# A nanobody against a Planctomycetota RNA-binding protein

The nanobody covers a surface of this Planctomycetota RNA-binding protein where helices meet strands and loops, offering aromatic rings, charged side chains and exposed backbone. All structures and binding outcomes here are computed predictions, not measurements.

Target sequence: MAGKMKSMSEILGELVPKLRPKGSKTQQRLWEAWKDAIGREKAGYTKISAFRKGTLHVEVESPAMLQEITGMNKTRIKEAMTGKLKGVFLADIRLKLAKD

Starting nanobody: QVQLQESGGGLVQAGGSLRLSCAASGSTSSIMFTGWYRQAPGKEREFVAGIDFGGSTTYADSVKGRFTISRDNAKNTVYLQMNSLKPEDTAVYYCAVANGVLGPGVISRGKFYDYWGQGTQVTVSS

The two are predicted to dock like this:
């Protein structure tokens, strides 16, 4: 290993409820819906770190990309995702900057 | 807590083959993505191959057609079969795991991995 210590994204990943094998289909569906809602390019700078109690937790790689995604209409994103996530309740999306 | 142990590295002549293993232990049920990275002396660490929980694979252009990543869930082990090895494949190879779904850009840049292995040396002689 190159010796780098774990980042803020790793700390947040440790706080994420464990994504069990059975839950992986939901995570994949969440990812596809997220990608479609914000666009493939922007999604490529993100990690879905958790989905808990209807809240999607997303880490974003850079301040610039966080600003771009935060500037999008959050209500529209949630509606687009909800339309694709039959049987999954999505109440909120929380965005955080990852720290290397 | 997850521990990763790479194995299977060594010295091989150009054109030869090696199979690397990344054995995971500990709280492995949360692993959603496993990636292989390599770092040659004096160079930046670069993505080689990755496999997600659903079995979808991704490869760096430089290894496509020569390397194959696979997973044995019963053993919590991910393999990297490396064929047609070239001297430029010489590097320390690291495996890394993430407990969430990573975007393709972050995979390419080696970001957001939760755990990294200690690495295994691969040396390809001409």
């Amino acid at each position: 290993m190159a010796g780098k210590m774990k980042s803020m994204s790793e700390i947040l990943g440790e706080l994420v409820p464990k994504l069990r094998p059975k839950g992986s289909k939901t995570q994949q569906r969440l990812w596809e819906a997220w990608k479609d809602a914000i666009g493939r390019e922007k999604a490529g700078y993100t990690k879905i770190s958790a989905f808990r109690k209807g809240t999607l937790h997303v880490e974003v790689e850079s301040p610039a990309m966080l600003q771009e995604i935060t500037g999008m209409n959050k209500t529209r994103i949630k509606e687009a995702m909800t339309g694709k996530l039959k049987g999954v309740f999505l109440a909120d999306i929380r965005l955080k900057l990852a720290k290397d | 807590q997850v521990q990763l142990q790479e194995s299977g590295g060594g010295l091989v002549q150009a054109g030869g083959s090696l199979r690397l293993s990344c054995a995971a232990s500990g709280s492995t049920s949360s692993i959603m993505f496993t990636g292989w990275y390599r770092q040659a002396p004096g160079k930046e660490r670069e993505f080689v191959a990755g496999i997600d929980f659903g079995g979808s694979t991704t490869y760096a252009d430089s290894v496509k057609g020569r390397f194959t990543i696979s997973r044995d869930n019963a053993k919590n082990t991910v393999y990297l079969q490396m064929n047609s090895l070239k001297p430029e494949d010489t590097a320390v190879y690291y495996c890394a795991v993430a407990n969430g779904v990573l975007g393709p850009g972050v995979i390419s840049r080696g970001k957001f991995y939760d755990y990294w292995g200690q690495g295994t040396q691969v040396t390809v002689s001409s």

Numbering runs sequentially along each chain, not by an antibody scheme. Each step mutates the template, the best nanobody so far, and mutations carry forward only where stated. Target residues are marked as such, and all others are the binder's.

## CDR3 around the target's strands

Q: Is Val101Leu tolerated without loss of affinity?

A: Yes, predicted affinity is about unchanged, and the template keeps valine. Val101, in CDR3, rests against target Gln27 and Trp31 and shares a backbone hydrogen bond with target Ile48. Leucine keeps these and adds packing against target Ile48. Elsewhere, Asn99 gains a hydrogen bond to target Lys47, but losses such as the salt bridge from Lys111 to target Asp100 may offset the gains.

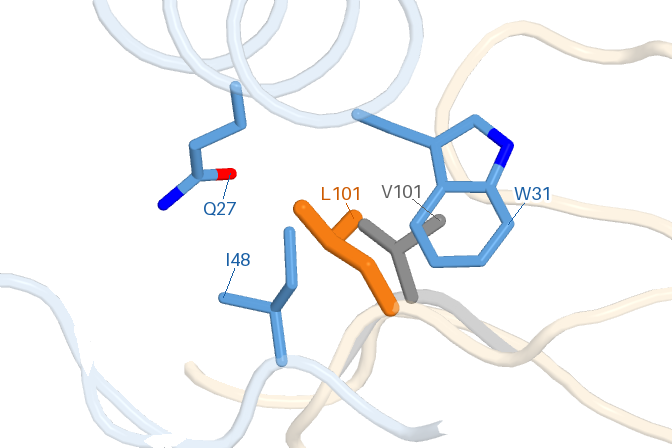
Val101Leu, with the old side chain gray, the new one orange, and target Gln27, Trp31 and Ile48 blue. Dashes in these pictures mark polar contacts in a single prediction; the discussion ignores those that don't recur across predictions.

Q: With Asp114Leu, would the complex be more or less stable?

A: Less stable, by prediction. Asp114 in CDR3 forms a salt bridge with target Lys47, which uncharged leucine cannot make. The mutant has no reliable placement, so this explanation is an inference.

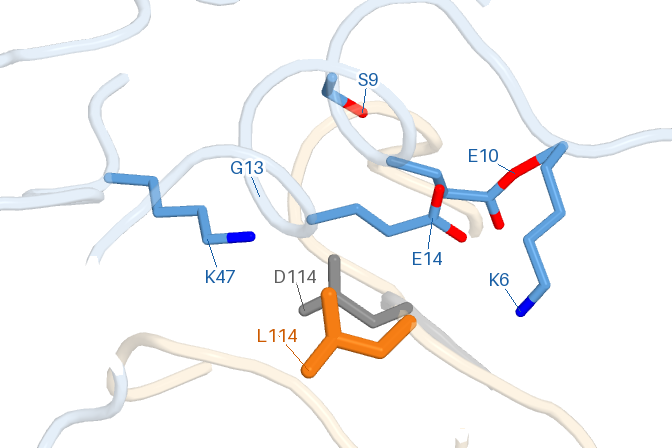
Asp114Leu overlaid on the template's pose, with target Lys6, Glu10 and Lys47.

Q: How is binding affected by Tyr113Trp?

A: Negatively, in the model. Tyr113 in CDR3 has no lasting contact with the target, and the mutant's pose is uncertain, so contacts do not explain the drop.

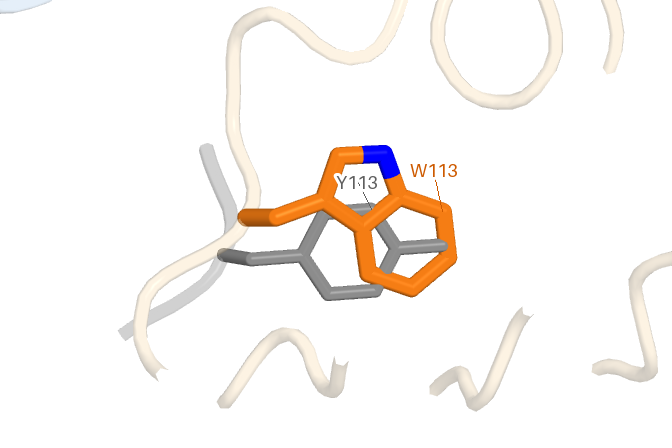
Tyr113Trp, with no target residue near enough to show.

Q: Suppose Asp114Ser is introduced. What happens to binding?

A: Predicted binding decreases, and no dependable pose emerges. Serine is small and polar but neutral, suggesting that polarity alone cannot replace the charge facing target Lys47.

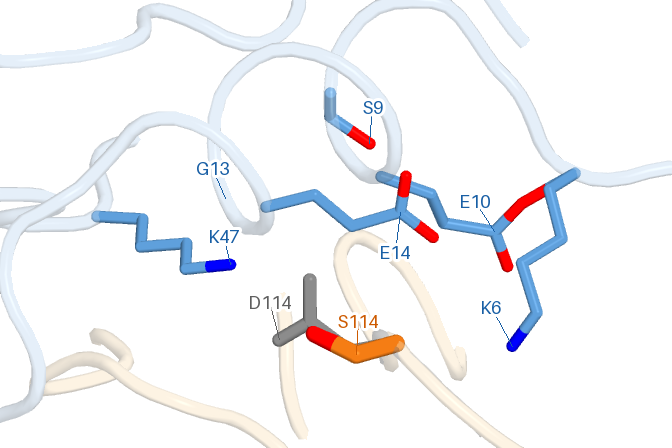
Asp114Ser overlaid on the template's pose, with target Ser9, Glu10 and Lys47.

Q: Is Asp114Met tolerated without loss of affinity?

A: No, predicted affinity falls, and the placement is unclear. Methionine is flexible but also uncharged. Three different neutral replacements fare worse, which points to the salt bridge with target Lys47.

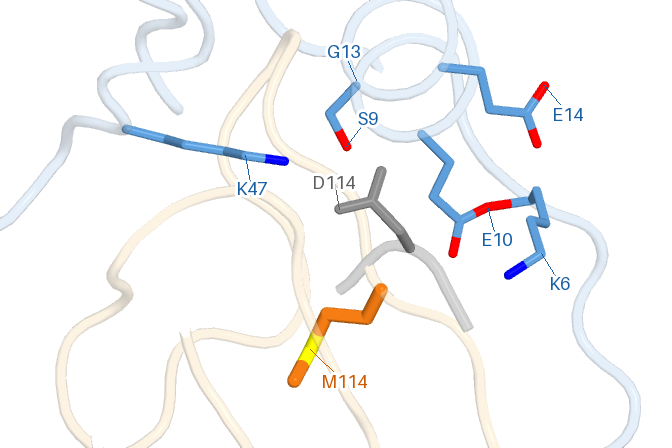
Asp114Met overlaid on the template's pose, with target Glu10, Glu14 and Lys47.

## The patch around target Tyr45, Lys47 and Glu61

Q: If Ser27Trp + Val106Tyr went in, would the complex be more or less stable?

A: Less stable, as modelled, with no settled pose. Ser27 in CDR1 makes no consistent contact. Val106 in CDR3 lies against target Tyr45 and Glu61, and its backbone bonds to that of target Gly44. Tyrosine may crowd this spot, but either mutation could be responsible.

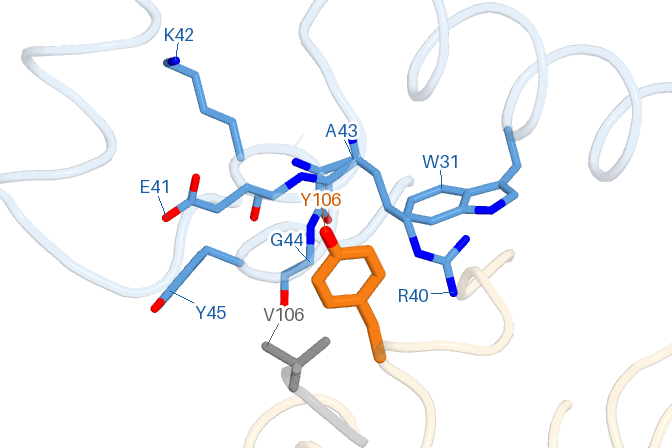
Val106Tyr overlaid on the template's pose, with target Trp31, Gly44 and Tyr45.

Q: How is binding affected by Arg109Ile + Tyr113Asp?

A: Negatively, by prediction. Arg109 in CDR3 leans on target Tyr45 and forms a salt bridge with target Glu61. Isoleucine gives up that charge, while aspartate replaces a ring with no regular target contact. The resulting pose is unreliable, and the two effects cannot be separated.

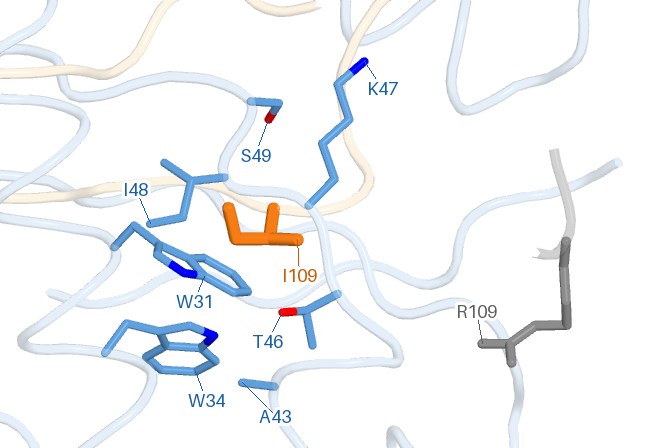
Arg109Ile overlaid on the template's pose, with target Trp31, Thr46 and Lys47.

Q: What happens to binding with Gly100Pro?

A: Computed binding decreases, leaving the pose in doubt. Gly100 in CDR3 only grazes target Lys47 and Ile48. Proline restricts the backbone, so it may prevent a loop shape that glycine allows.

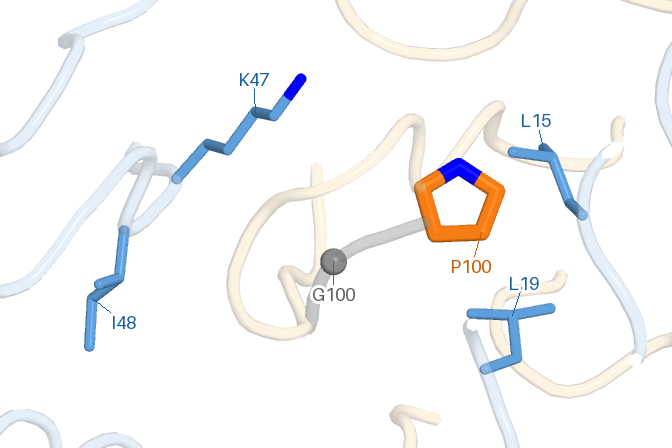
Gly100Pro, with target Leu15, Leu19, Lys47 and Ile48.

Q: Is Gly105Asn + Phe112Val tolerated without loss of affinity?

A: Yes, predicted affinity even improves, and both CDR3 mutations enter the template. Asn105 keeps glycine's backbone hydrogen bond to target Gly44 and adds packing against target Gly44 and Tyr45. Val112 keeps a backbone hydrogen bond to target Lys47 but loses the ring's packing with target Lys47, Glu59, Val60, Glu61 and Ala98.

The pose also shifts, and Val106 loses its bond to target Gly44, among other changes. Asparagine looks the likelier source of the gain, but this step does not isolate it.

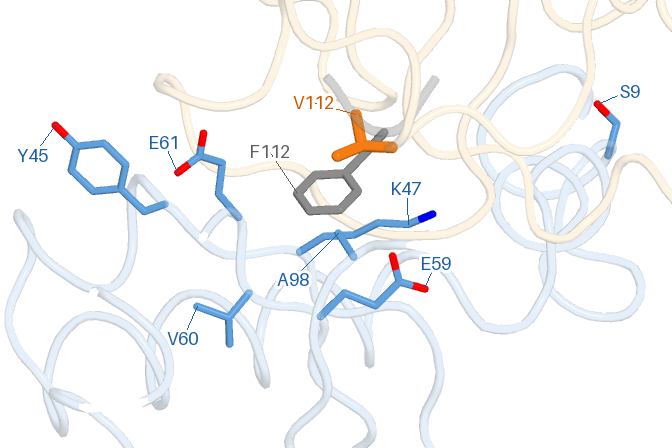
Phe112Val, with target Lys47, Glu59, Val60, Glu61 and Ala98.

Q: Would Val106Ala make the complex more or less stable?

A: Less stable, in the prediction. Alanine recovers the backbone bond to target Gly44 but loses valine's packing against target Tyr45 and Glu61, which seems to matter more. Asp114 also comes near target Glu59, where like charges may repel.

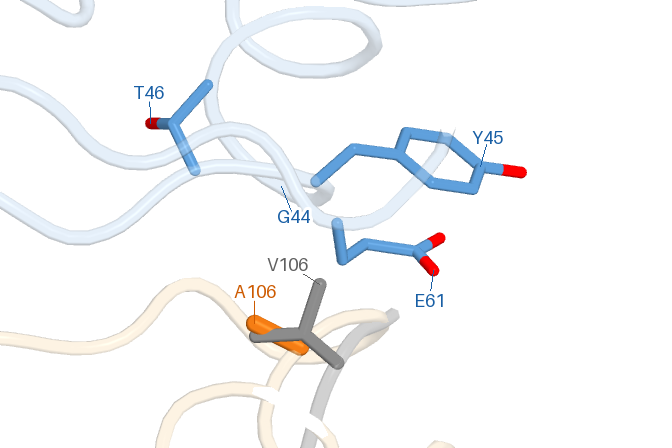
Val106Ala, with target Gly44, Tyr45, Thr46 and Glu61.

## The target's exposed backbone and neighbouring helix

Q: How is binding affected by Gly103Val?

A: Very negatively, as computed. Gly103 in CDR3 shares a backbone hydrogen bond with target Thr46. So close an approach may leave no room for a branched side chain, though the mutant cannot be placed reliably.

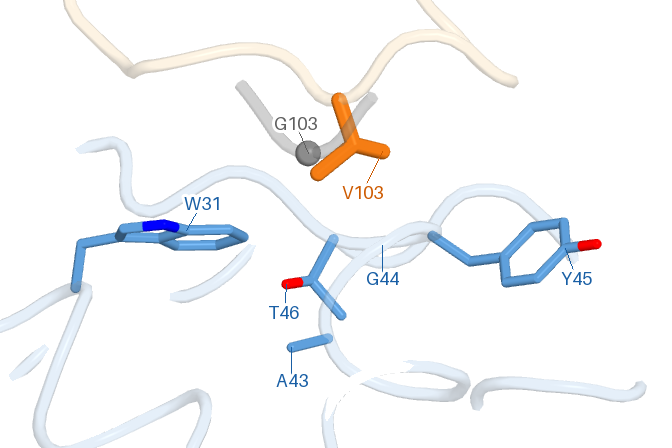
Gly103Val overlaid on the template's pose, with target Trp31, Gly44 and Thr46.

Q: Suppose Gly100Arg goes in. What happens to binding?

A: Predicted binding decreases sharply, with no trustworthy pose. Gly100 only brushes target Gln27, Lys47, Ile48 and Ser49. Since proline also does worse here, glycine's small size or backbone freedom probably matters more than its contacts.

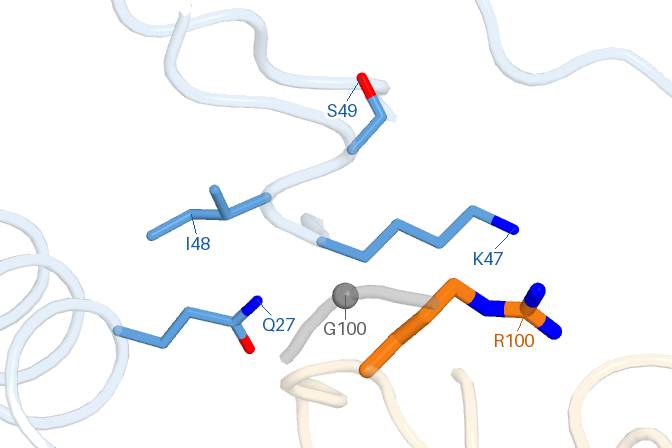
Gly100Arg, with target Gln27, Lys47, Ile48 and Ser49.

Q: Is Phe53Ser tolerated without loss of affinity?

A: Yes, expected affinity is about the same, and the template keeps phenylalanine. This CDR2 ring sits against target Ser24, whereas serine only skims target Ser24 and Gln28. The ring appears to add little on this polar stretch of helix.

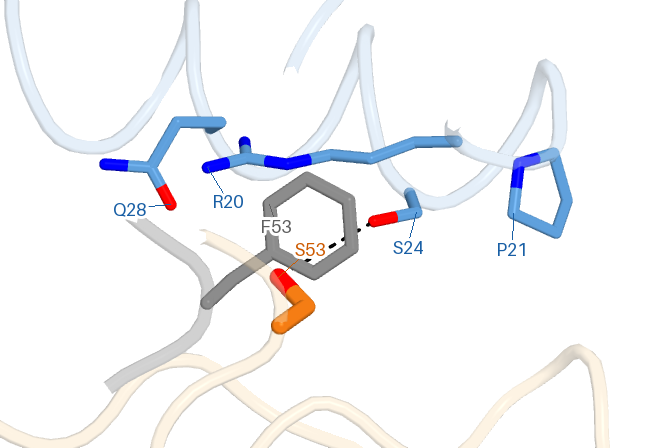
Phe53Ser, with target Arg20, Pro21, Ser24 and Gln28.

Q: With Gly103Arg, would the complex be more or less stable?

A: Far less stable, by prediction, and the pose is unresolved. Long, charged arginine and compact, nonpolar valine both cost heavily, suggesting that side-chain bulk itself disrupts the backbone pairing with target Thr46.

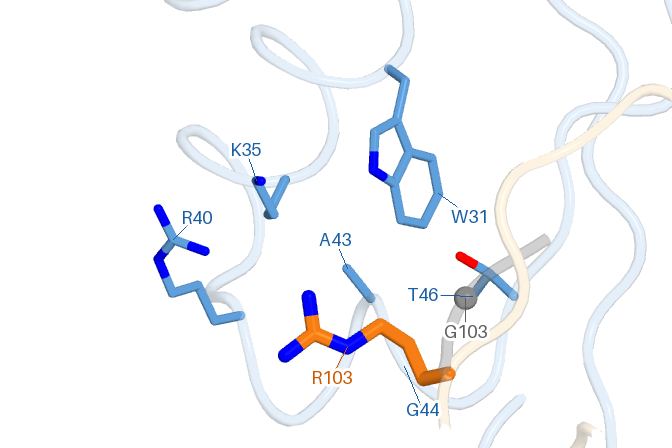
Gly103Arg, with target Trp31, Lys35, Arg40 and Thr46.

Q: How is binding affected by Val101Ile?

A: Positively, in the model, and Ile101 joins the template. It retains valine's contacts with target Gln27 and Trp31 and the backbone bond to target Ile48, and now packs against that residue too. Phe53 gains contact with target Gln27, while Met32 loses target Ser24.

Leucine also reaches target Ile48 on the earlier template, without a gain. Isoleucine may do better because it adds reach while keeping valine's branching near the backbone, which suits an extended chain.

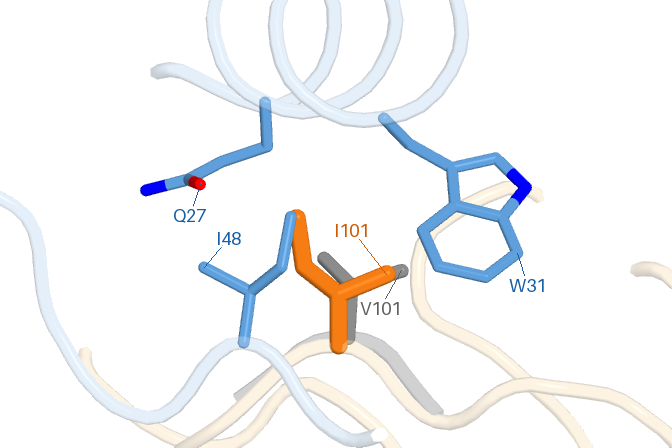
Val101Ile, with the old binder overlaid on the new pose beside target Gln27, Trp31 and Ile48.

## Beside target Glu61

Q: What happens to binding if Val112Phe is introduced?

A: Predicted binding increases greatly, and the restored phenylalanine enters the template. The backbone bond to target Lys47 remains, and the ring again lies against target Lys47, Glu61 and Ala98. It probably covers nonpolar parts of these side chains that valine cannot reach. This suggests that the earlier paired gain comes despite Phe112Val.

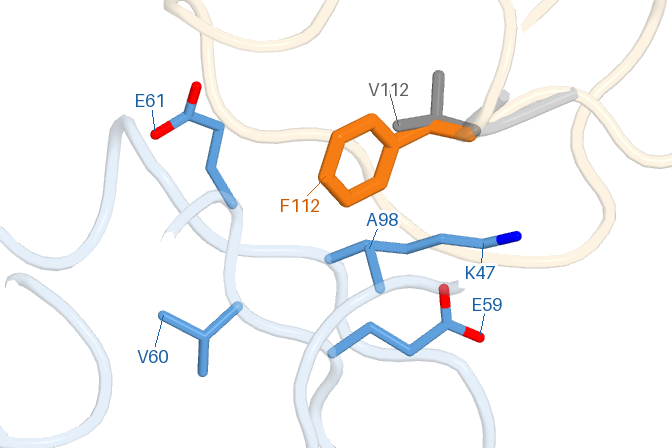
Val112Phe, with the old binder overlaid on the new pose beside target Lys47, Glu61 and Ala98.

Q: Is Arg109Phe tolerated without loss of affinity?

A: Yes, modelled affinity is about unchanged, and the template keeps arginine. Phenylalanine loses the salt bridge to target Glu61 but still rests against it, so the charge seems dispensable when a large side chain preserves the packing.

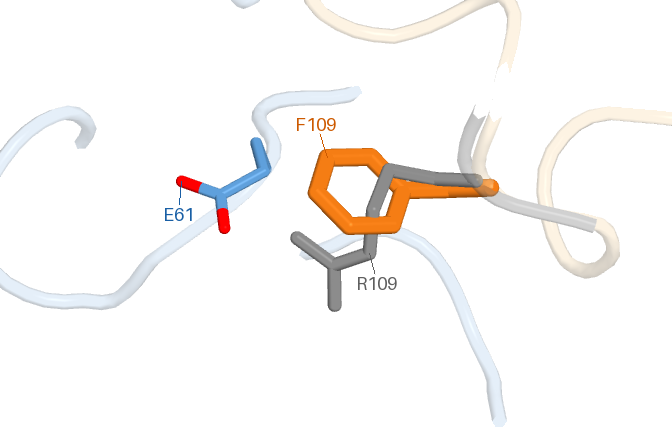
Arg109Phe, with target Glu61.

## The whole interface

The best design differs from the start by Val101Ile + Gly105Asn and is predicted to bind far better, with a confidently modelled interface.

Final nanobody: QVQLQESGGGLVQAGGSLRLSCAASGSTSSIMFTGWYRQAPGKEREFVAGIDFGGSTTYADSVKGRFTISRDNAKNTVYLQMNSLKPEDTAVYYCAVANGILGPNVISRGKFYDYWGQGTQVTVSS

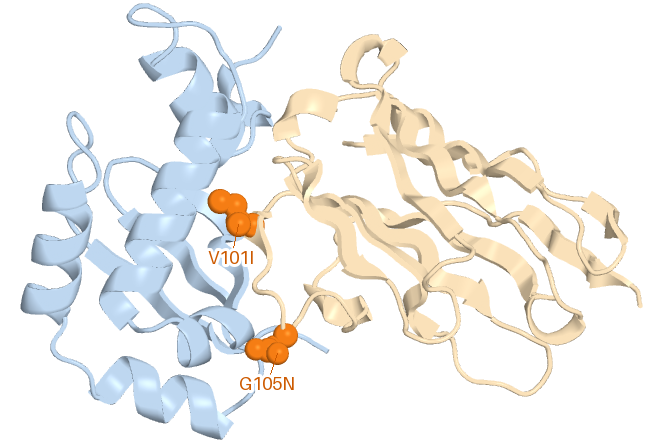
The final complex, with the target pale blue, the binder pale orange, and the Val101Ile and Gly105Asn side chains as orange spheres.

The predictions favor an interface carried by CDR3, whose positions 101, 103 and 105 pair with the backbone of target Ile48, Thr46 and Gly44. They favor isoleucine at 101 against target Trp31 and Ile48, phenylalanine at 112 across target Lys47, Glu61 and Ala98, and negatively charged aspartate at 114 facing target Lys47. Beside target Tyr45, they prefer valine at 106 and probably asparagine at 105.

Positions 53 and 109 appear more forgiving. The changes to avoid, by these predictions, are replacing Gly100 or Gly103, neutralizing Asp114, shrinking Val106 or Phe112, and enlarging Tyr113 to tryptophan.